The target is tetraacyldisaccharide 4'-kinase from Gammaproteobacteria, an enzyme of lipid A biosynthesis, and the sequence used here may be only one domain of it.

Target sequence: MVGNLTAGGNGKTPVVVWLVEQLQQRGIRVGVVSRGYGGKAESYPLLLSADTTTAQAGDEPVLIYQRTDAPVAVSPVRSDAVKAILA

The binder is a nanobody, with this starting sequence: DVQLVESGGGLVNPGGSLRLSCAASGRDFSRLDIGWFRQAPGKEREFVVAISSRGGTRDAVSLEGRFTISRDNAKNTVYLQINSLRPEDTAVYYCASVIPIIDLGGEERFEVHYWGQGTLVTVSS

The two are predicted to dock like this:
């Protein structure tokens, strides 16, 4: 199993994509949450779909969703994004 | 919805073993990731071990390998084998359906979707 890896800061998207893919390859479902910097949705939390644009969610959440197909949600309030993933 | 029911708790001597069961009903068990947590008196609930829908496992490092998780999809059940029991293992043990969450601004955590009701394990001193 992959050890504890804290992802943070700018420029870490390739590491996050790699981590999500590693977990998925081992059969582990994983969700991704973000504040949504760089985007502006009409309402939050925003659970990403195939139609979600970078204008709505920001570049990083959209890239991760498109590359991994993992559930991704954005919200200025972290707990709301988590709830959207779990719903 | 998913319902999770723990069983197998009881009073046990130090050094003994117990096997806890978590029976799931409702939705398709084979797609659930299941974790075990415990709460000792006066302490916060803590993560013990988890097993993914595909059988991958992840445990808390501090437990020194004494806790082994397995699943039987035909019986919709997850098992927690606890060996070499110590008085410090006295706690209410909860199974839960879980999902790991990566926060792009921070840290990875397990989040709980459904909790079981808990089963008490008491290790005599």
């Amino acid at each position: 199993m992959v050890g504890n890896l804290t992802a943070g800061g700018n420029g870490k998207t390739p590491v996050v994509v790699w981590l999500v893919e590693q977990l998925q390859q081992r059969g582990i479902r994983v969700g991704v949450v973000s504040r949504g910097y760089g985007g502006k949705a009409e309402s939050y939390p925003l659970l990403l779909s195939a139609d979600t644009t970078t204008a709505q969610a920001g570049d990083e959440p959209v890239l991760i969703y498109q590359r991994t197909d993992a559930p991704v949600a954005v919200s200025p309030v972290r707990s709301d994004a988590v709830k959207a993933i779990l719903a | 919805d998913v319902q999770l029911v723990e069983s197998g708790g009881g009073l046990v001597n130090p050094g003994g073993s117990l096997r806890l069961s978590c029976a799931a009903s409702g939705r398709d068990f084979s797609r659930l990731d299941i974790g075990w947590f415990r709460q000792a008196p006066g302490k916060e609930r803590e993560f013990v071990v988890a097993i993914s829908s595909r059988g991958g496992t992840r445990d808390a490092v501090s437990l020194e390998g004494r806790f082994t998780i397995s699943r039987d999809n035909a019986k919709n059940t997850v098992y927690l084998q606890i060996n070499s029991l110590r008085p410090e293992d006295t706690a209410v043990y909860y199974c839960a359906s879980v999902i790991p969450i990566i926060d792009l601004g921070g840290e990875e955590r397990f989040e709980v979707h459904y909790w079981g009701q808990g089963t008490l394990v008491t290790v005599s001193s």

Both chains are numbered sequentially, with no antibody numbering scheme. The site centres on the target's strand from Val30 to Ser34, the loop leading into it and the surrounding helices. Every structure and binding outcome below comes from computer prediction, and none has been measured experimentally.

All edits are to the binder. Each mutant is built from and compared with the parent sequence, meaning the best design so far.

Q: In CDR3, isoleucine 102 packs against target Leu19 and Val30, and its backbone hydrogen bonds to Gly31 and Val33. Arginine 109 lies against the like-charged target Arg78. What happens with isoleucine 102 to valine and arginine 109 to valine?

A: Predicted binding is unchanged, and the parent sequence stays. Val102 keeps the backbone bonds but loses target Val30, while Val109 only grazes Arg78. Binder Asp103 also loses its salt bridge to Arg78, so relief from repulsion may be offset by lost contacts.

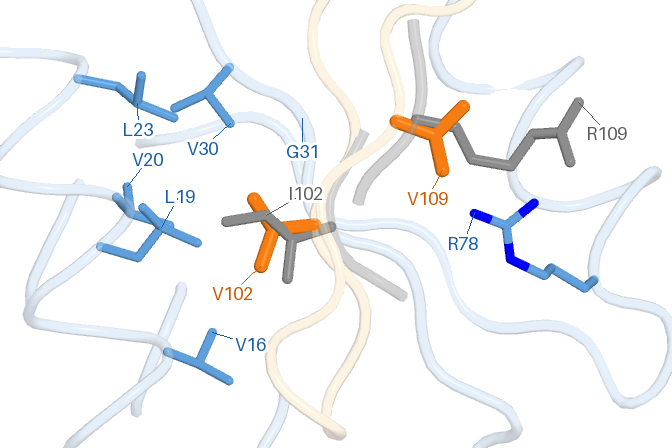
Isoleucine 102 to valine and arginine 109 to valine near target Leu19, Val30 and Arg78, with old side chains gray, new ones orange and target residues blue. Each close-up shows one of several predicted models, with close polar atoms joined by dashes; the discussion ignores those that don't recur across predictions.

Q: Aspartate 103 touches target Val33 and forms a salt bridge with Arg78, while glycine 106 has no steady contact. How does a mutant with aspartate 103 to asparagine and glycine 106 to arginine fare?

A: Predicted affinity falls, and both edits are dropped. The mutant has no reliable docked position. Making the loop more positive near target Arg78 could be responsible, as could losing a flexible glycine.

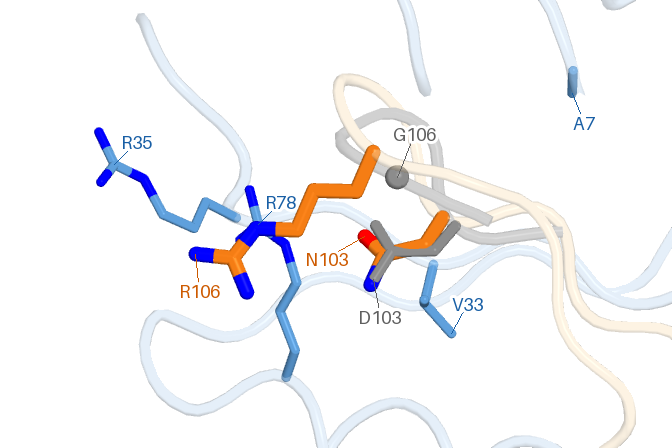
Aspartate 103 to asparagine and glycine 106 to arginine, with target Val33, Arg35 and Arg78.

Q: Leucine 104 packs against target Val16, Val32, Ser34, Glu60, Pro61 and Ile64, with a backbone bond to Val33. What does leucine 104 to methionine do?

A: It is predicted to boost binding, and the mutant becomes the parent sequence. Met104 packs on just Ser34, Glu60 and Ile64. Elsewhere, binder Ile102 gains target Val20 and binder Arg58 reaches target Leu23 and Arg26, while the Asp103 salt bridge disappears. The flexible, unbranched chain may let the loop settle better, though the contacts alone do not explain the gain.

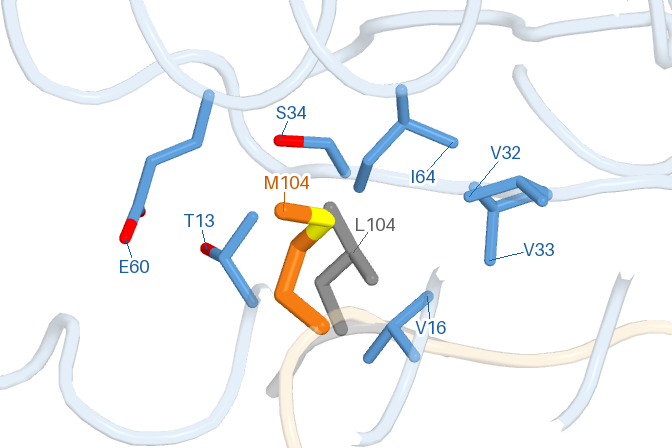
Leucine 104 to methionine among target Val16, Ser34, Glu60 and Ile64.

Q: Glutamate 108 brushes target Leu23, and glutamate 111 pairs with target Arg78 and packs on Val82. What follows from glutamate 108 to aspartate and glutamate 111 to aspartate?

A: Predicted binding is sharply reduced, so neither is kept. The complex no longer takes a dependable shape. Both charges survive, which suggests that reach matters, perhaps toward Arg78, but the edits cannot be separated.

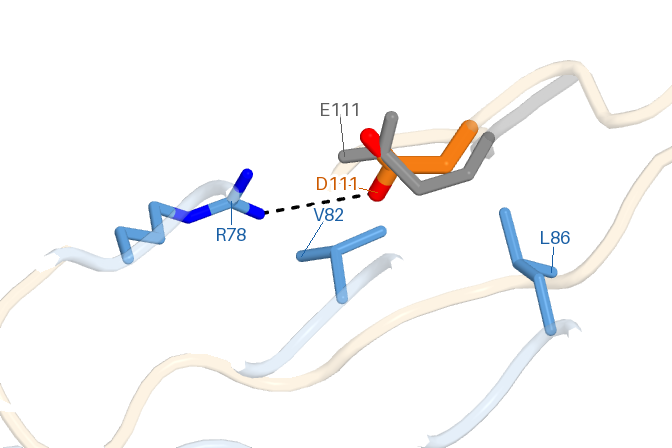
Glutamate 111 to aspartate, with target Arg78, Val82 and Leu86.

Q: Histidine 113, late in CDR3, rests on target Leu86. What is the effect of histidine 113 to glutamate?

A: Predicted affinity holds level, and the edit is set aside. Glu113 makes a salt bridge with target Arg29 but gives up Leu86, and binder Arg58 leaves target Leu23. The trade appears roughly even.

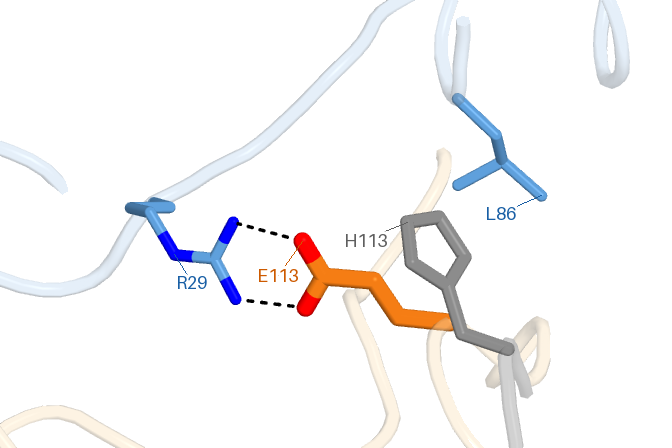
Histidine 113 to glutamate beside target Arg29 and Leu86.

Q: Aspartate 33 in CDR1 grazes target Arg29, and glycine 56 in CDR2 grazes target Arg26 and Ile28. What about aspartate 33 to glycine with glycine 56 to alanine?

A: The mutant is predicted to bind about as well, leaving the parent sequence in place. Neither new residue touches the target steadily, and binder Ser52 and Arg58 lose contacts too. These peripheral interactions seem to contribute little here.

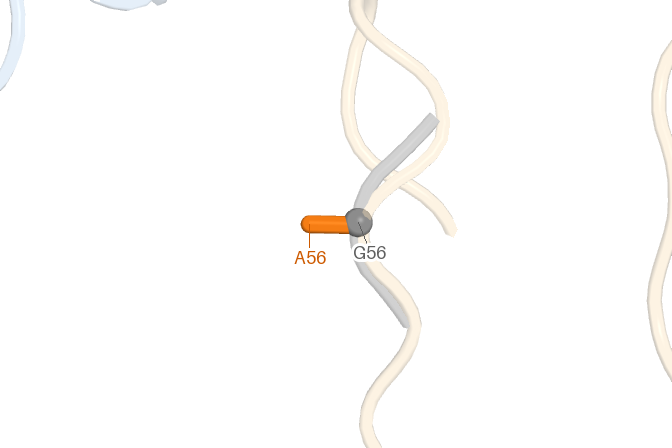
Glycine 56 to alanine, with the old binder laid onto the new pose and no target residue near enough to draw.

Q: Serine 52 hydrogen bonds to the backbone of target Gly27 and touches Ile28. Isoleucine 102 lies on target Leu19, Val20 and Val30 while pairing with the strand. How do serine 52 to alanine and isoleucine 102 to tyrosine perform?

A: Predicted affinity falls steeply, and the pair is discarded. No trustworthy binding position emerges. The Ser52 bond vanished in the previous mutant at no evident cost, so crowding by tyrosine is the likelier cause.

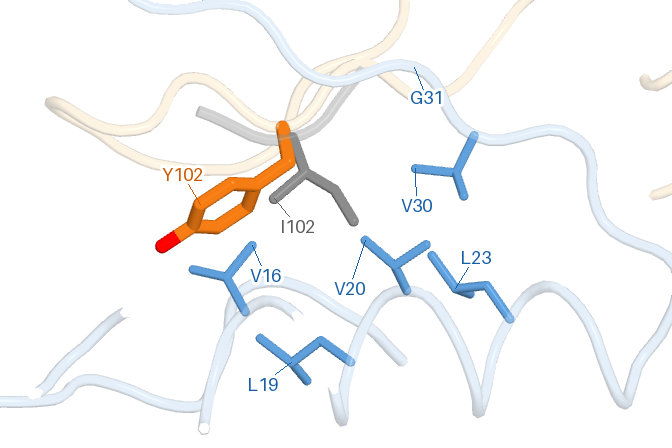
Isoleucine 102 to tyrosine, with target Leu19, Val20, Leu23 and Val30.

Q: Threonine 57 in CDR2 hydrogen bonds through its backbone to target Arg26. What comes of threonine 57 to arginine?

A: Predicted binding is essentially unchanged, and threonine stays. Arg57 makes no lasting contact, suggesting that the original bond is dispensable.

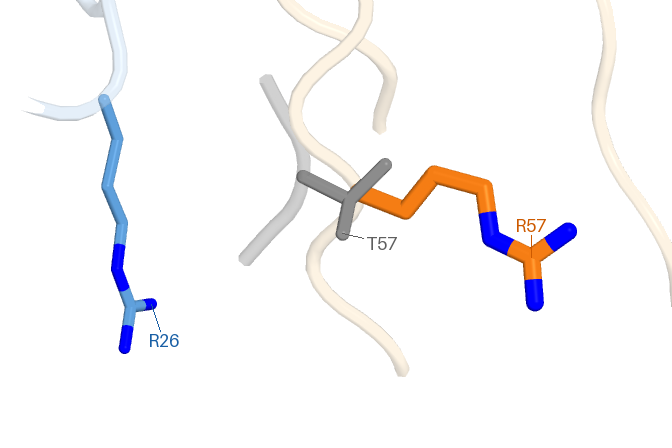
Threonine 57 to arginine near target Arg26.

Q: Methionine 104 sits against target Ser34, Glu60 and Ile64. What results from methionine 104 to arginine?

A: The mutant is predicted to bind far worse, so methionine remains. Arg104 forms a salt bridge with Glu60 and a backbone bond with target Val33, but loses methionine's packing. This partly hydrophobic recess accepts leucine and methionine, and the ion pair probably cannot repay the cost of burying a charge there.

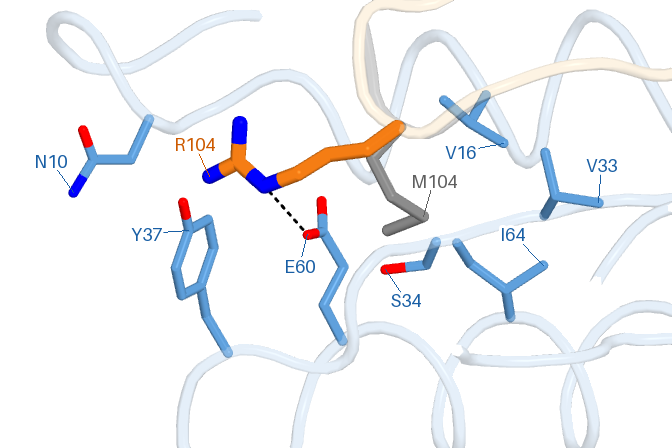
Methionine 104 to arginine among target Val33, Ser34, Glu60 and Ile64.

Q: Glycine 56 lightly touches target Arg26 and Ile28, and isoleucine 101 packs on target Gly31, Val33 and Ile85. What happens with glycine 56 to glutamate and isoleucine 101 to leucine?

A: Predicted affinity barely moves, and neither edit is adopted. Glu56 packs on both its neighbours and pairs with Arg26, while Leu101 swaps target Val33 for Val82. Binder Ser52 loses its bond to target Gly27. An exposed salt bridge may be worth little, or the changes may cancel.

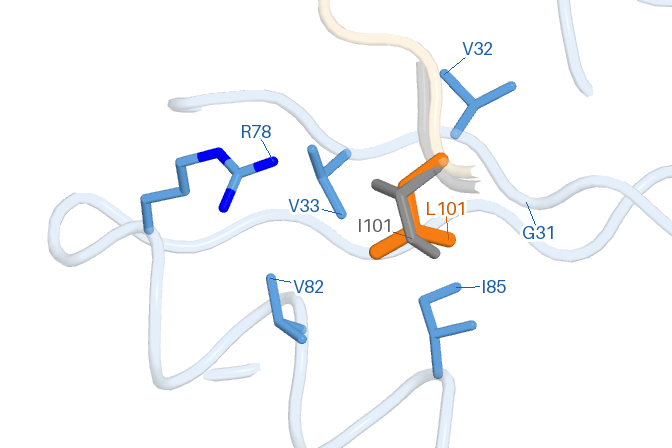
Isoleucine 101 to leucine, with target Gly31, Val33, Val82 and Ile85.

Q: Isoleucine 102 occupies the target's Leu19, Val20 and Val30 patch, and arginine 109 sits near target Arg78. How do isoleucine 102 to tyrosine and arginine 109 to tyrosine fare?

A: Together they are predicted to diminish binding severely, and both are dropped. Placement of the binder becomes uncertain. Tyr102 is common to this mutant and an earlier large loss, strengthening the inference that its ring does not fit, although it is never tested alone.

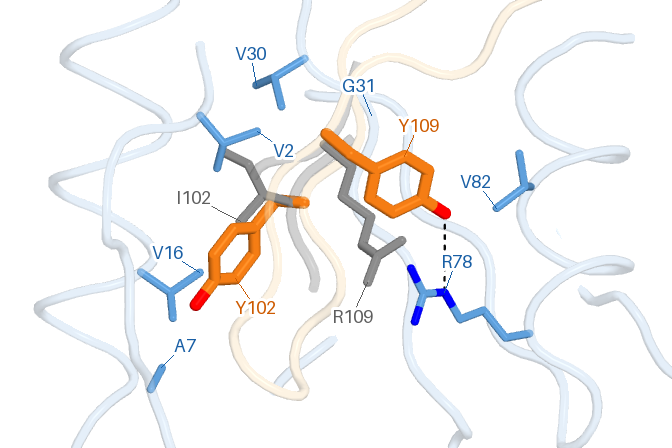
Isoleucine 102 to tyrosine and arginine 109 to tyrosine, with target Val16, Val30, Arg78 and Val82.

Q: Glycine 56 still only skims target Arg26 and Ile28. What does glycine 56 to valine do?

A: Predicted binding is improved, giving a new parent sequence. Val56 packs on both residues and binder Ile101 gains target Val82, although binder Ser52 and Arg58 lose contacts. Valine may offer reach that alanine lacks without glutamate's charge, but both of those came with second edits.

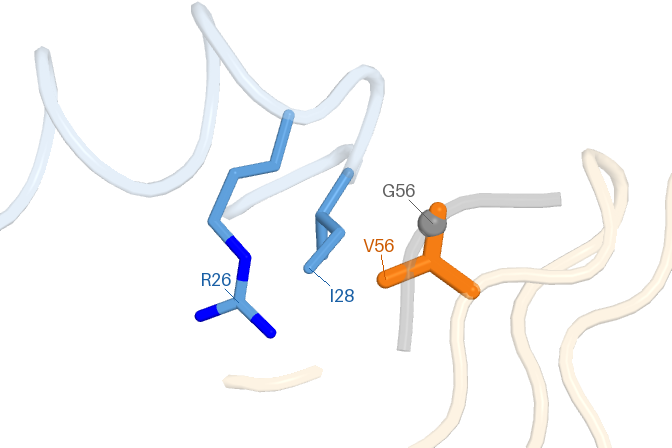
Glycine 56 to valine beside target Arg26 and Ile28.

Q: Isoleucine 99 now only brushes target Arg29, Gly31, Ile85 and Leu86. Proline 100 packs on target Ile28, Arg29 and Val30, with a backbone bond to Gly31. What follows from isoleucine 99 to valine and proline 100 to leucine?

A: Predicted affinity rises, and both edits are carried forward. Val99 packs on target Arg29, Val30 and Leu86. Leu100 reaches target Leu23 and adds a backbone bond to Arg29, whose backbone binder Asp33 now also bonds to. Unlike proline, leucine has a backbone NH to donate, which plausibly extends the strand pairing, though either edit could contribute.

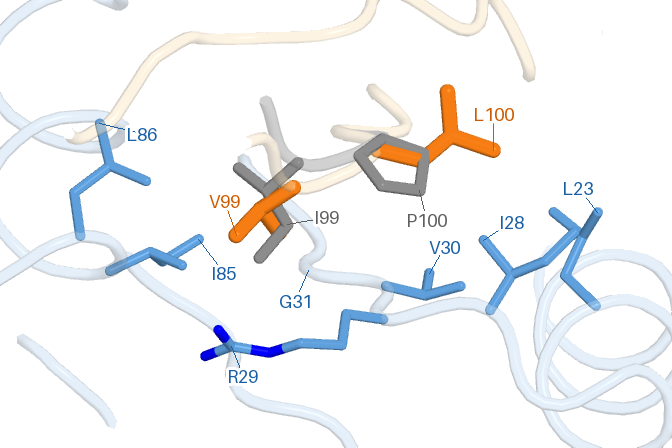
Proline 100 to leucine and isoleucine 99 to valine, with target Leu23, Arg29, Val30 and Leu86.

Q: Arginine 54 in CDR2 touches target Gly27, and valine 99 touches target Arg29, Val30 and Leu86. What about arginine 54 to leucine with valine 99 to isoleucine?

A: Binding is predicted to stay about the same, and so does the parent sequence. Leu54 keeps Gly27, while Ile99 loses only Leu86. Since isoleucine returns at no apparent cost, Leu100 probably supplied most of the preceding gain.

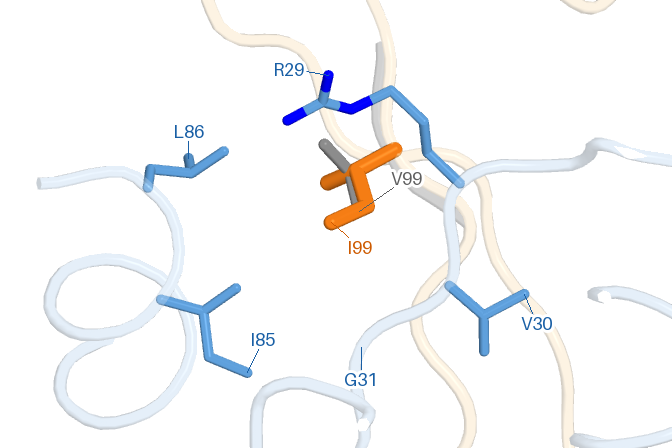
Valine 99 to isoleucine near target Arg29, Val30 and Leu86.

Q: Glycine 105 grazes target Lys12, while histidine 113 packs on target Leu86 and hydrogen bonds to its backbone. What comes of glycine 105 to glutamine and histidine 113 to glutamate?

A: The mutant is predicted to bind better and takes over as the parent sequence. Gln105 hardly touches Lys12, but Glu113 pairs with target Arg29 and this time retains the Leu86 packing. That may explain the gain. However, Glu113 alone was neutral in an earlier parent, so glutamine could also matter.

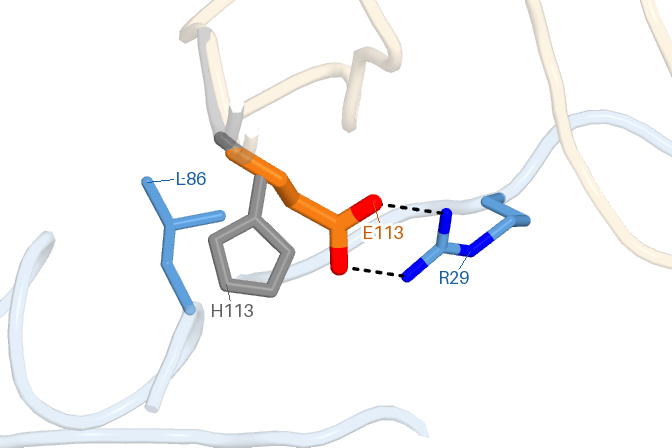
Histidine 113 to glutamate, with target Arg29 and Leu86.

Q: Arginine 54 now hydrogen bonds to the backbone of target Gln25 and packs on Arg26 and Gly27. What does arginine 54 to leucine do alone?

A: Predicted binding is unchanged, and arginine is retained. Leu54 preserves the packing, and a new bond from binder Ser52 to the target Arg26 backbone may make up for the lost one.

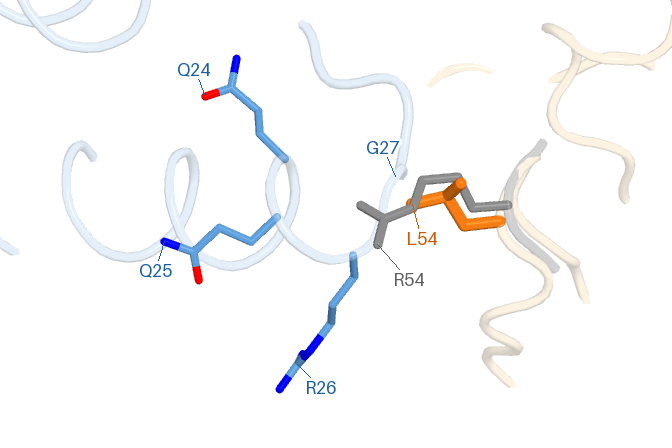
Arginine 54 to leucine beside target Gln25, Arg26 and Gly27.

Q: Isoleucine 102 contacts target Leu19, Val20, Leu23 and Val30, and glutamine 105 skims target Lys12. How do isoleucine 102 to valine and glutamine 105 to leucine perform?

A: Predicted affinity is much the same, so neither is taken up. Val102 loses the packing but keeps its backbone bonds to target Gly31 and Val33, and Leu105 stays marginal. At position 102, strand pairing seems to matter more than filling the patch.

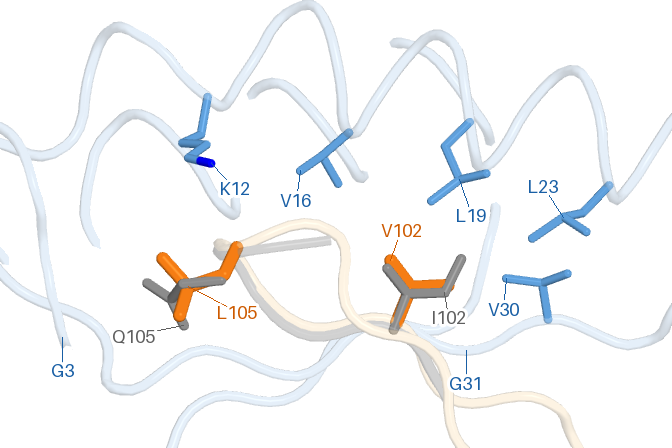
Isoleucine 102 to valine and glutamine 105 to leucine, with target Lys12, Leu19, Val30 and Gly31.

Q: Glutamate 111 forms a salt bridge with target Arg78 and packs on Val82. What is the effect of glutamate 111 to proline?

A: Predicted binding is greatly reduced, and glutamate stays. Pro111 packs on target Val82 and Leu86 but loses the salt bridge, and contacts shift in CDR1 and CDR2. Together with the aspartate mutant, this suggests a need for a long acidic side chain, though proline may also distort the loop.

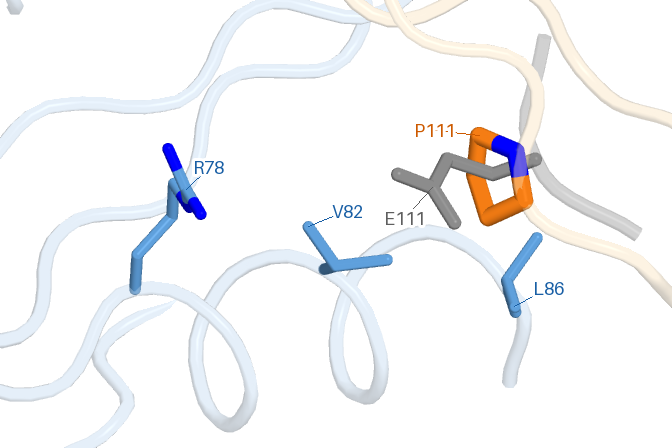
Glutamate 111 to proline, with target Arg78, Val82 and Leu86.

The best design overall carries Val56, Val99, Leu100, Met104, Gln105 and Glu113. It is predicted to bind far better than the starting nanobody, with a confidently modelled interface.

Its sequence is: DVQLVESGGGLVNPGGSLRLSCAASGRDFSRLDIGWFRQAPGKEREFVVAISSRGVTRDAVSLEGRFTISRDNAKNTVYLQINSLRPEDTAVYYCASVVLIIDMQGEERFEVEYWGQGTLVTVSS

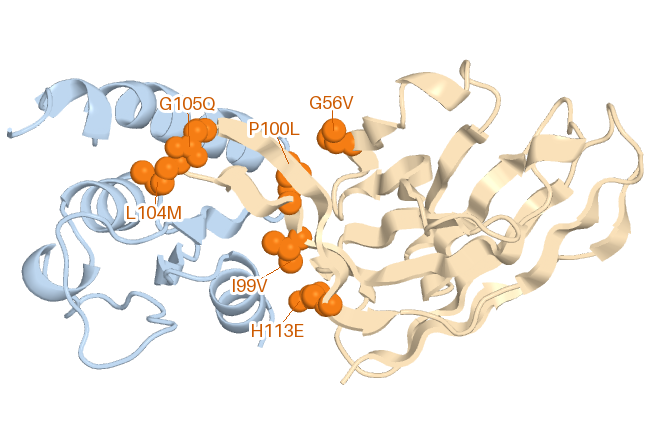
The final complex, with the target pale blue, the binder pale orange and side chains that differ from the start as orange spheres.

The predictions favor a binder whose CDR3 pairs with the target backbone from Arg29 to Val33 and covers the neighbouring surface with aliphatic side chains. That means valine or isoleucine at binder positions 99 and 102, leucine at 100, isoleucine or leucine at 101, and methionine at 104 against target Ser34, Glu60 and Ile64. Glu111 appears important for reaching target Arg78. Val56 helps against target Arg26, and Glu113, alongside Gln105, is favored beside target Arg29. Binder positions 54 and 57 tolerate the substitutions tried.

The predictions argue against arginine at 104 and proline at 111. On the less certain evidence of paired edits, they also disfavor tyrosine at 102, shortening the glutamates at 108 and 111, and combining Asn103 with Arg106. A new salt bridge is not enough by itself, and seems most useful where hydrophobic packing is preserved.